The binder, an antibody Fv, covers a mixed surface of hepatic lectin from Dacini: one side of a helix, neighbouring strands, and loops that set hydrophobic side chains among acidic and basic ones.

Target sequence: MKQAVILIAFLAALAQHVRAVELNVSKPVEGEDVLAKKIESRINGRIAPVDGERFIVSLSRMNWFAAYGFCSQQNAKLLSLELGKDDIKKQQFTDFINLYHIQIRNYWLSGNRLEDDITFRWGLGGLPLSYTDWAKNEPDNFGGQQRCMRLYTDMTWDDDGCVSINYAACQKY

Starting design: VH: EVQLVESGGGLIQPGGSLRLSCVVSGFKISDHAMSWIRQAPGKGLEWVSVILFGDFTYYADSVKGRFTISRDSSQNTLYLQMNSLRAEDTAVYYCARLGKNRDAWGQGTLVTVSS VL: DIQMTQSPSPLSASVGDRVTITCQASQDIDYDLNWYQQKPGKAPKLLIHDSSNLHAGVPSRFSGSGSGTDFTFTISSLQPEDIATYYCQQDEEGPWTFGGGTKVEIK

Here is the predicted structure of the unmutated complex.
Amino acid sequence: MKQAVILIAFLAALAQHVRAVELNVSKPVEGEDVLAKKIESRINGRIAPVDGERFIVSLSRMNWFAAYGFCSQQNAKLLSLELGKDDIKKQQFTDFINLYHIQIRNYWLSGNRLEDDITFRWGLGGLPLSYTDWAKNEPDNFGGQQRCMRLYTDMTWDDDGCVSINYAACQKY
Amino acid sequence: EVQLVESGGGLIQPGGSLRLSCVVSGFKISDHAMSWIRQAPGKGLEWVSVILFGDFTYYADSVKGRFTISRDSSQNTLYLQMNSLRAEDTAVYYCARLGKNRDAWGQGTLVTVSS
Amino acid sequence: DIQMTQSPSPLSASVGDRVTITCQASQDIDYDLNWYQQKPGKAPKLLIHDSSNLHAGVPSRFSGSGSGTDFTFTISSLQPEDIATYYCQQDEEGPWTFGGGTKVEIK
């Protein structure tokens, strides 16, 4: 019932896209893909995330703990940028955001200092950061409770309160 | 030291084109999101466009399809190509690196669109 | 787009007065709000980021507060050099929109 409607809308969007560009041999990246995803989410009665090849992003803001759980429920994990500004996932994530015409937003990263309130680590029980991509004068620990990391709108790192609300960014295994 | 220097402004008739340049020193523009912000005479600040890491671009609705942001990393220069100019595009145009602790602005270049 | 509404505009005050400017966002922007000062003929300068963090070199008479949708900028004791237009700007979500500005005048 709902799956049949979703499949029809997706196939229609895909077929229309292929026809439109087939004569010119161009990449199949259009607002039609975004529209198909948006239609699918409304049919399911909830705002579904944007699900791409390597990444999933939520369309609702949530705290860090909810984002951690959200990514797990998607069979993914919160985005980690282990190589700092040179991490290939930074470019891949930027490409994904632009491919799907997603707004420039703040996204949770897996980085946190919850274990000792000092050392930032990737995920829970993860390794300490080896490389960084902090915004200038970050982390600033504003309010004394900024234990979680986010990808700021300029695509560098910022610390934030773990109960603050940002969008979830998940990387697929 | 960080410096951003805009140029290319001037008087142009409606429907004309101009290309603004912003020469940057003190940081590599390829490492940052770079913006154009404009201010019409006696009015407030309006964000116009940004070029992101990886050279993806985003535009205010008022300029989509008419303006193109780009950069040349070898010359460390940001550009704004402005086509089909209208009277409402009259403004001082600022080149900026917007970002909490990374904020940096040029002094602006005036574009006047008048018959 | 997130709309930013500033008040008052304009504002007249005497040297030594406490000046208060408010900014309202059309949706919750958490703490992602900056304040800029622009003097006539000059580029804007960042004063405050993340609602209340003073930018390096900014005098302590400037302060900010608020979260969510309602934000306040305060000059504790207005000085002659503070004649300027003040803008709020959100960086929660692109495009990074500015408020309409508050021109502060001495009288």
């Amino acid at each position: 019932m709902k799956q049949a409607v979703i499949l029809i809308a997706f196939l229609a969007a895909l077929a229309q896209h292929v026809r439109a560009v087939e004569l010119n041999v161009s990449k199949p990246v259009e607002g039609e893909d975004v529209l198909a995803k948006k239609i699918e989410s409304r049919i399911n009665g909830r705002i579904a995330p944007v699900d791409g090849e390597r990444f999933i992003v939520s369309l609702s803001r949530m705290n860090w703990f909810a984002a951690y759980g959200f990514c797990s429920q998607q069979n993914a994990k919160l985005l980690s940028l282990e190589l700092g500004k040179d991490d290939i996932k930074k470019q891949q994530f930027t490409d994904f955001i632009n491919l799907y015409h997603i707004q420039i937003r703040n996204y949770w990263l897996s980085g946190n200092r919850l274990e000792d309130d000092i050392t930032f680590r990737w995920g829970l029980g993860g390794l300490p950061l080896s490389y960084t991509d902090w915004a200038k004068n970050e982390p600033d620990n504003f309010g004394g409770q900024q234990r979680c990391m986010r990808l700021y709108t300029d695509m560098t790192w910022d610390d934030d309160g773990c109960v603050s609300i940002n969008y979830a960014a998940c990387q697929k295994y | 030291e960080v410096q951003l220097v805009e140029s290319g402004g001037g008087l142009i008739q409606p429907g004309g084109s101009l290309r603004l340049s912003c020469v940057v020193s003190g940081f590599k523009i390829s490492d940052h999101a770079m913006s154009w912000i404009r201010q019409a005479p006696g009015k407030g600040l309006e964000w116009v466009s940004v070029i992101l890491f990886g050279d993806f671009t985003y535009y205010a609705d008022s300029v989509k399809g008419r303006f193109t942001i780009s950069r040349d990393s070898s010359q460390n220069t940001l550009y704004l190509q402005m086509n089909s100019l209208r009277a409402e595009d009259t403004a001082v145009y600022y080149c900026a690196r917007l970002g909490k602790n990374r904020d940096a602005w040029g002094q602006g270049t005036l574009v006047t669109v008048s018959s | 787009d997130i709309q930013m509404t500033q008040s008052p505009s304009p504002l007249s005050a005497s040297v030594g007065d406490r000046v208060t400017i408010t900014c309202q966002a059309s949706q919750d922007i958490d703490y992602d709000l900056n304040w800029y000062q622009q003097k006539p003929g000059k580029a804007p300068k960042l004063l405050i980021h993340d609602s209340s963090n003073l930018h390096a070199g900014v005098p302590s008479r400037f302060s900010g507060s608020g979260s969510g949708t309602d934000f306040t900028f305060t000059i504790s004791s207005l000085q002659p050099e503070d004649i300027a237009t003040y803008y709020c700007q959100q960086d929660e979500e692109g495009p990074w929109t500015f408020g309409g500005g508050t021109k502060v005048e001495i009288k």

Every structure and binding effect described here is a computed prediction, not a measurement. Numbering is sequential along each chain. Binder residues carry VH or VL, and all others belong to the target. Each variant is built on, and compared with, the best design so far, called the baseline.

## Variant 1: VH 56 and VL 31

VH F56L with VL Y31R scores far above the starting design and becomes the baseline. In CDR-H2, VH Phe56 rests against Thr94 and Asn98 of the helix. Leucine keeps both and adds Ile97, so a branched side chain may fit this surface better than a flat ring. Neither residue at VL 31 makes a steady contact, and the gain cannot be divided between the changes.

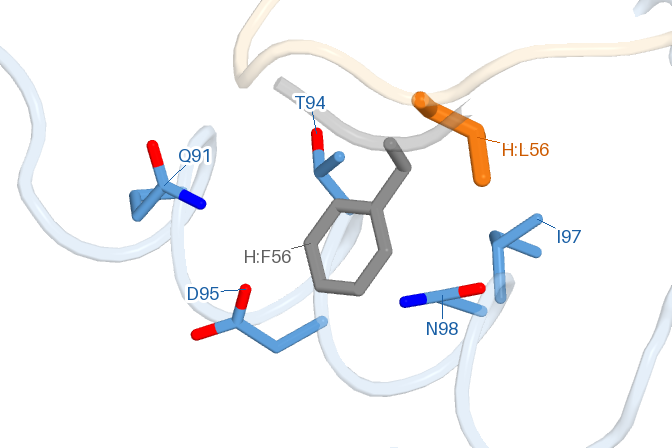
VH F56L near Thr94, Ile97 and Asn98, with the old side chain gray, the new one orange and target residues blue. The close-ups each come from a single predicted structure, whose polar contacts are dashed; the text counts only contacts that most of the models share.

## Variant 2: VH 100 and CDR-L3

Combining VH K100R with VL E92D, E93K and G94V scores far below the baseline. VH Arg100 keeps the lysine's contacts, including the salt bridge to Asp158. VL Lys93, however, replaces a salt bridge to Arg105 with like charges side by side. Backbone hydrogen bonds also disappear, from VL 92 to Asn106 and from VL 94 to Ile104. The charge reversal and these lost bonds are plausible causes.

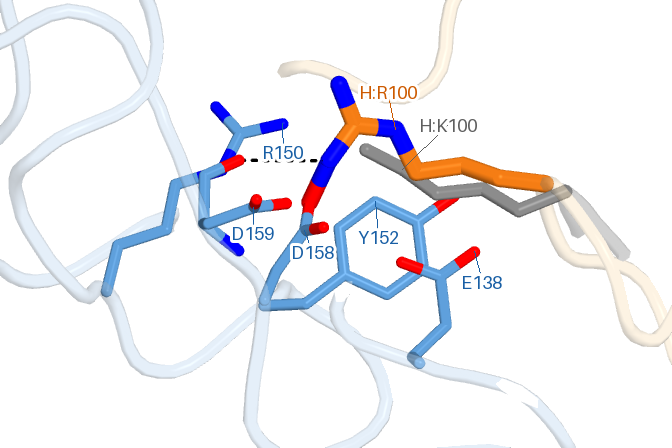
VH K100R near Arg150, Tyr152 and Asp158.

## Variant 3: VH 52 and VL 94

The pair VH L52V and VL G94S scores below the baseline. VH Val52 settles against Ile104, which leucine only grazes. VL Ser94 keeps glycine's backbone bond to Ile104 and adds hydrogen bonds there and to Gln103. Nearby, VL Glu92 loses its backbone bond to Asn106, but the contacts do not clearly explain the drop.

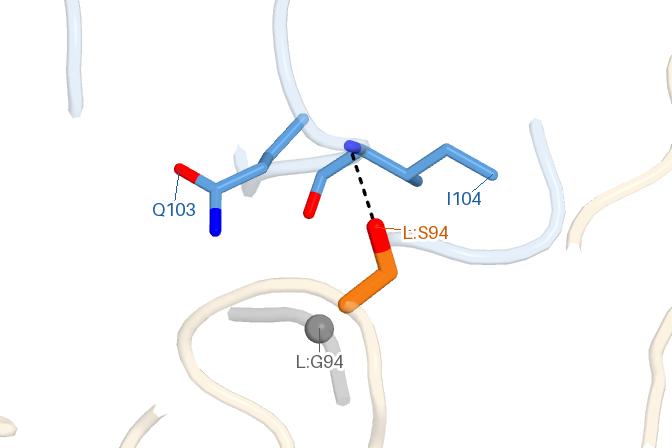
VL G94S beside Gln103 and Ile104.

## Variant 4: VH 98 and VL 30, 52 and 55

With VH L98R and VL D30N, S52T and H55Q, the design scores above the baseline, and all four are carried forward. In CDR-L1, VL Asn30 preserves the aspartate's packing and hydrogen bond at Ile165 while removing a negative charge near Asp160, which probably eases repulsion. VL Thr52, one methyl larger than serine, packs against Phe142. VH Arg98 only brushes Asp154, and VL 55 makes no steady contact either way.

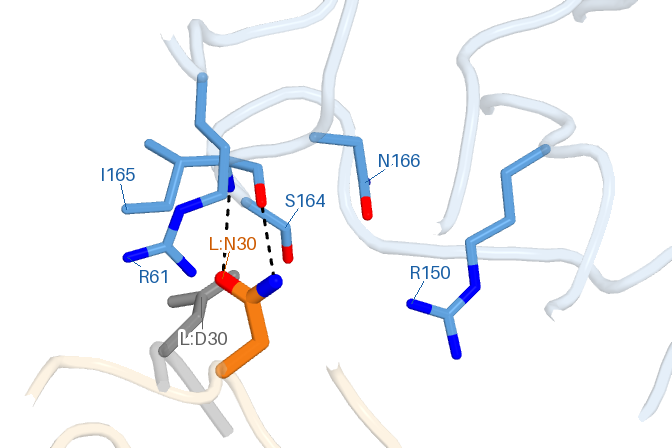
VL D30N near Ser164, Ile165 and Asn166.

## Variant 5: VH 53 and VL 94

VH F53L together with VL G94N scores far below the baseline. The VH Phe53 ring spans Lys90, Gln91, Thr94 and Met155, whereas leucine reaches only Lys90 and Met155. VL Asn94 gains a hydrogen bond to the Thr153 backbone but gives up the one to Gln103. Thinner packing on the helix likely contributes.

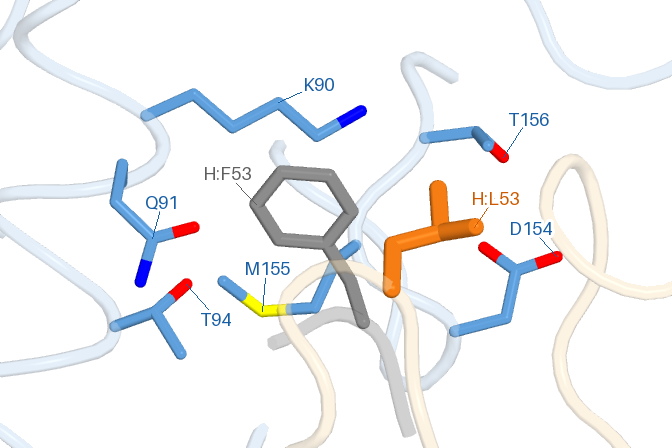
VH F53L near Lys90, Gln91, Thr94 and Met155.

## Variant 6: VL 52 and CDR-L3

Changing VL T52L, D91I, E92R and E93A at once scores far below the baseline. No reliable binding pose emerges, so only the old contacts offer clues. VL Asp91 hydrogen-bonds to Tyr152, while VL Glu92 and Glu93 pair with Arg61 and Arg105. Stripping these acids and adding an arginine probably spoils the charge match.

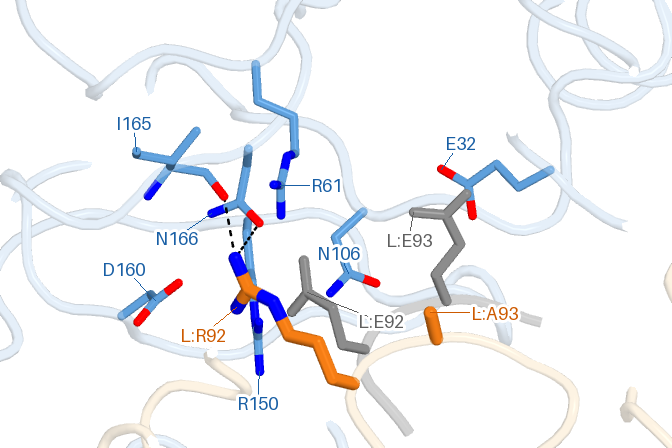
VL E92R and E93A, with Arg61, Asn106 and Arg150 among the target residues drawn.

## Variant 7: VH 33 and 101

VH A33I plus VH N101S scores far below the baseline. The complex cannot be modelled with confidence. In the baseline, VH Ala33 sits just within reach of Asp154, and VH Asn101 hydrogen-bonds to the Lys136 backbone. Isoleucine may crowd the first site, and serine may be too short for the second.

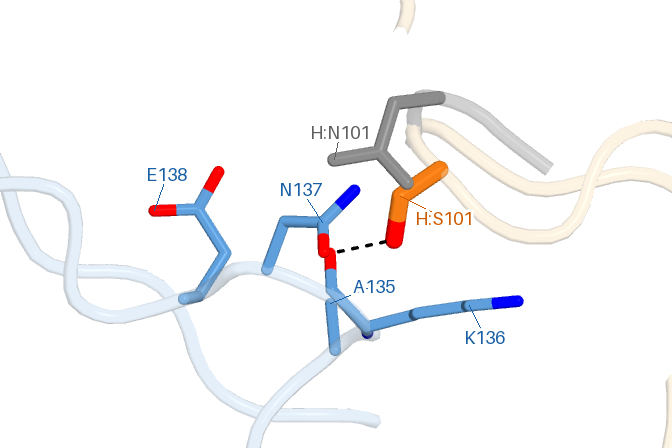
VH N101S beside Ala135, Lys136, Asn137 and Glu138.

## Variant 8: VH 33 and VL 32

A variant carrying VH A33S and VL D32S scores below the baseline. VH Ser33 skims Asp154 much as alanine does. VL Ser32, short and uncharged, loses both the aspartate's salt bridge to Arg150 and its hydrogen bond to Asn106, making it the likelier cause.

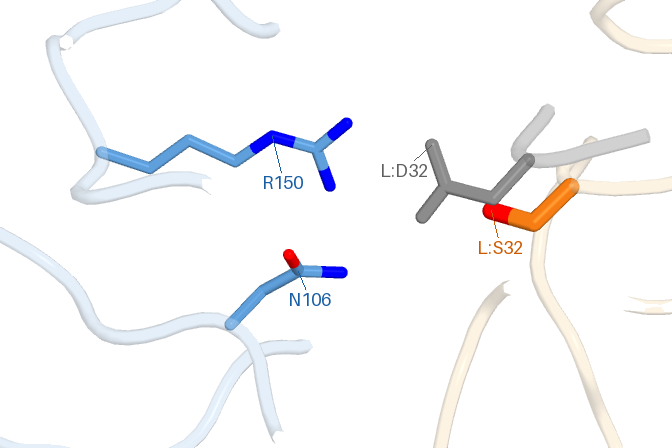
VL D32S near Asn106 and Arg150.

## Variant 9: VL 92 and 96

VL E92D with VL W96F scores above the baseline and replaces it. The shorter VL Asp92 retains the salt bridge to Arg61 and the hydrogen bonds to Asn106. VL Phe96 packs on Ile104 and Thr153, as tryptophan does. VL Asp91 gains a backbone bond to Thr153, although VH Arg102 loses its salt bridge to Asp154. Smaller side chains of the same character may let CDR-L3 sit more snugly. E92D also appears in variant 2, so it does not by itself dictate that loss.

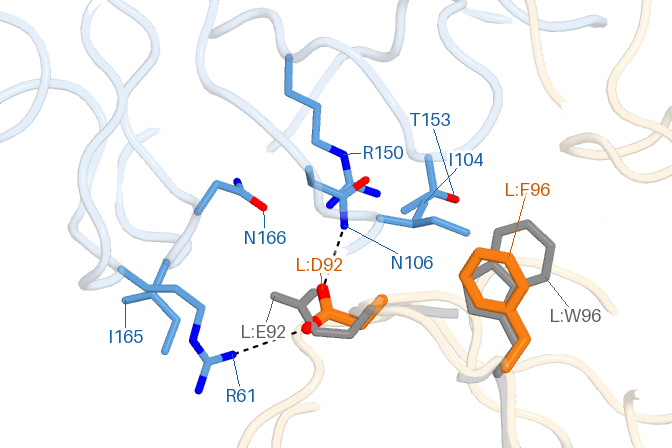
VL E92D and W96F near Arg61, Ile104, Asn106 and Thr153.

## Variant 10: VH 99 and VL 94

Pairing VH G99H with VL G94S scores below the baseline. VH His99 adds bulk to CDR-H3 yet only grazes Lys136 and Asp154. VL Ser94 again adds a hydrogen bond to the Ile104 backbone. Elsewhere, VH Lys100 slips off Glu138 and VL Asn53 loses its bond to Asp140, suggesting small shifts across the interface.

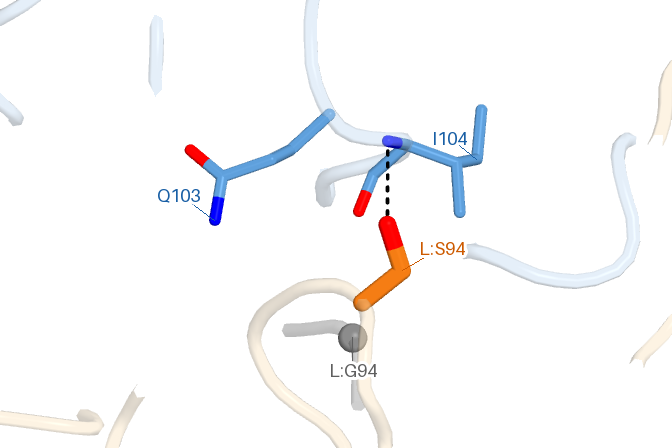
VL G94S next to Gln103 and Ile104.

## Variant 11: VH 31, 33 and 58 and VL 95

The set VH D31A, A33I and Y58F with VL P95T scores far below the baseline. It yields no dependable pose. The changes remove the acid of VH Asp31, which pairs with Lys85, and the hydroxyl of VH Tyr58, a residue bonded to the Ile102 backbone. Losing VL Pro95 may loosen CDR-L3. VH A33I recurs from variant 7, which makes it a suspect without isolating it.

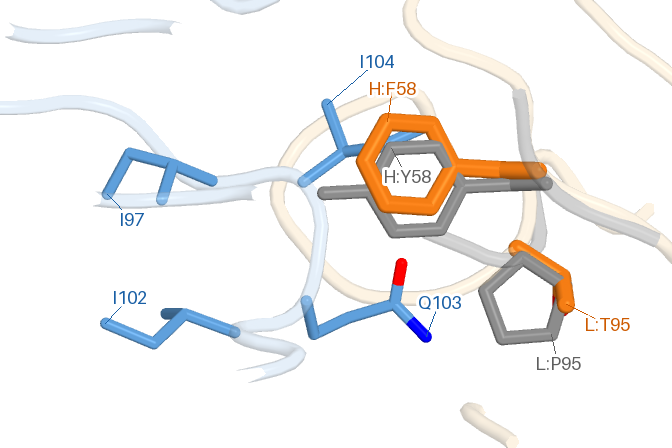
VH Y58F and VL P95T near Ile102, Gln103 and Ile104, with the variant laid onto the baseline's pose.

## Variant 12: VH 52 and VL 94

On the current baseline, VH L52V with VL G94S scores about level, and neither is kept. VL Ser94 adds packing and a hydrogen bond at Ile104, while VH Val52 loosens its hold on that residue and VH Tyr58 loses its bond to Ile102. The same pair scores lower in variant 3, so its effect seems to depend on the surrounding sequence.

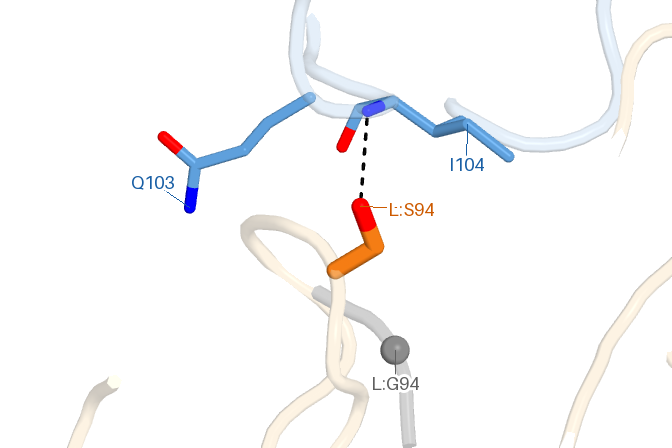
VL G94S with Gln103 and Ile104.

## Variant 13: VH 31 and CDR-H2

Together, VH D31T, F53L, L56F and Y58W score below the baseline. VH Thr31 drops the salt bridge to Lys85, and VH Leu53 hardly reaches Lys90. VH Phe56 trades Thr94 for Ile104, while VH Trp58 leaves Ile102 and hydrogen-bonds to Gln103. Reduced helix coverage and the lost charge pair could both matter.

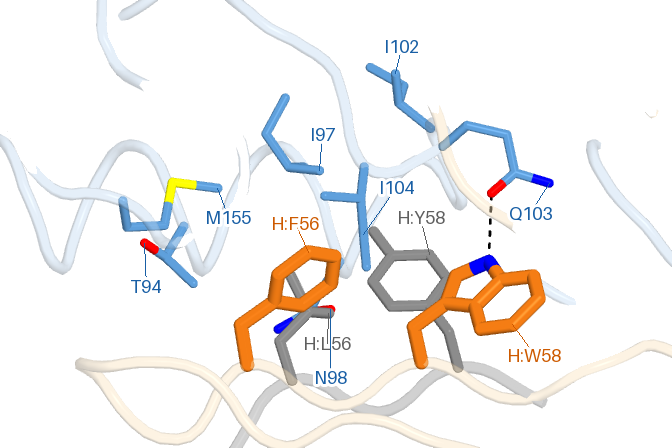
VH L56F and Y58W near Thr94, Ile97, Asn98, Gln103 and Ile104.

## Variant 14: VH 52 and 58

VH L52V alongside VH Y58S scores about the same as the baseline, which stays in place. VH Val52 keeps the packing on Ile104. VH Ser58 gives up Ile102 but still touches Ile104 and hydrogen-bonds to Gln103. The tyrosine ring thus appears dispensable, at least in this pairing.

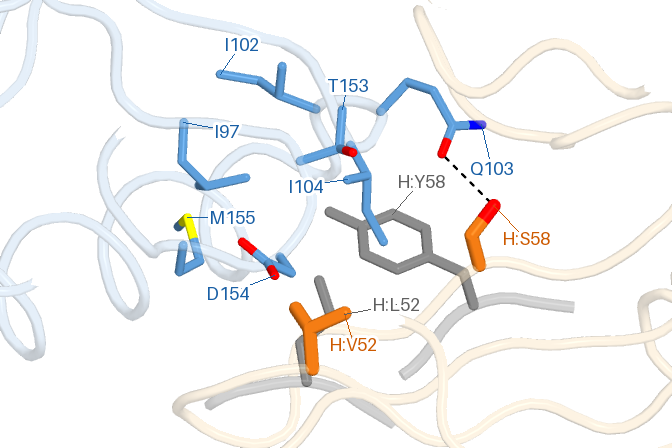
VH Y58S and L52V near Ile102, Gln103 and Ile104.

## Variant 15: VH 98 and VL 31

Restoring the starting residues through VH R98L and VL R31Y scores below the baseline. VH Arg98 by now hydrogen-bonds to Thr153, which leucine's side chain cannot do. VL Tyr31 exchanges arginine's packing on Phe142 for hydrogen bonds to Gln146 and Asp160. At least one arginine seems useful, perhaps because positive charge suits the acidic residues nearby.

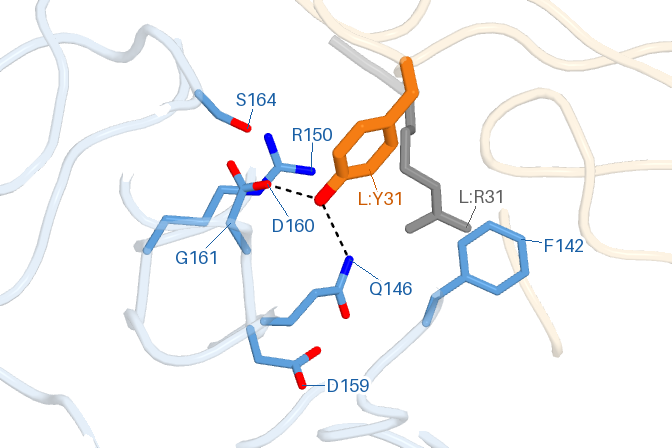
VL R31Y near Phe142, Gln146 and Asp160.

## Variant 16: VH 53 and VL 95

VH F53I combined with VL P95E scores below the baseline. VH Ile53 makes only glancing contacts where phenylalanine packs on the helix and Met155. VL Glu95 finds no steady partner, and neighbouring VL Gly94 loses its backbone bond to Gln103. Both weaker packing and an altered loop shape are plausible.

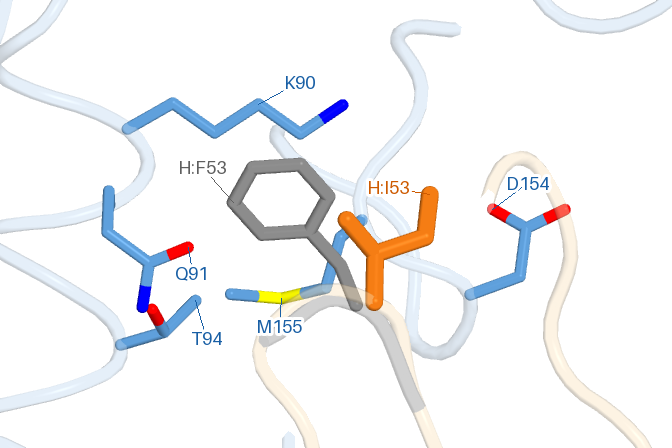
VH F53I near Lys90, Gln91, Thr94 and Met155.

## What the predictions favor

Variant 9 is the best design overall, scoring far above the start with a confidently predicted interface. It carries VH F56L and L98R, and VL D30N, Y31R, S52T, H55Q, E92D and W96F.

Final design: VH: EVQLVESGGGLIQPGGSLRLSCVVSGFKISDHAMSWIRQAPGKGLEWVSVILFGDLTYYADSVKGRFTISRDSSQNTLYLQMNSLRAEDTAVYYCARRGKNRDAWGQGTLVTVSS VL: DIQMTQSPSPLSASVGDRVTITCQASQDINRDLNWYQQKPGKAPKLLIHDSTNLQAGVPSRFSGSGSGTDFTFTISSLQPEDIATYYCQQDDEGPFTFGGGTKVEIK

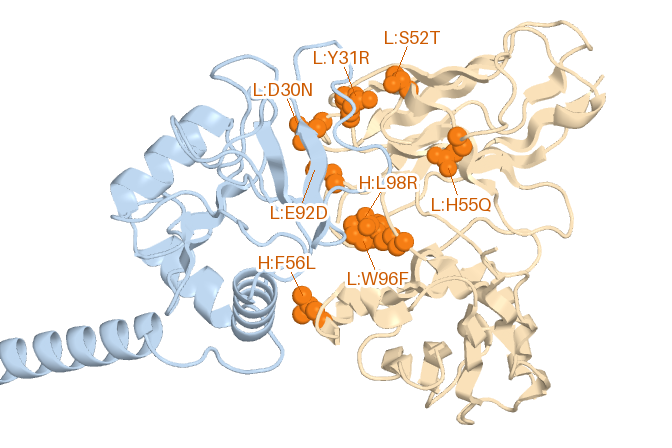
The whole final complex, with the target pale blue, the binder pale orange and side chains that differ from the start as orange spheres.

Because every variant combines changes, single-position preferences remain inferences. On the helix, the predictions favor an aromatic ring at VH 53 and leucine at VH 56. Around Ile104, they favor phenylalanine at VL 96 and glycine at VL 94, where no replacement accompanies a gain. VH 52 and 58 appear more tolerant.

Charge is best matched locally. Acids at VH 31 and VL 32, 92 and 93 meet Lys85, Arg150, Arg61 and Arg105 respectively, while VH Lys100 pairs with Asp158 and VL Asp91 bonds to Tyr152. Neutral asparagine suits VL 30 near Asp160, and the arginines at VH 98 and VL 31 are favored as a pair.

The predictions argue against positive charge at VL 92 or 93, an aliphatic residue at VH 53, added bulk at VH 33 or 99, and trading an established salt bridge for a small neutral side chain.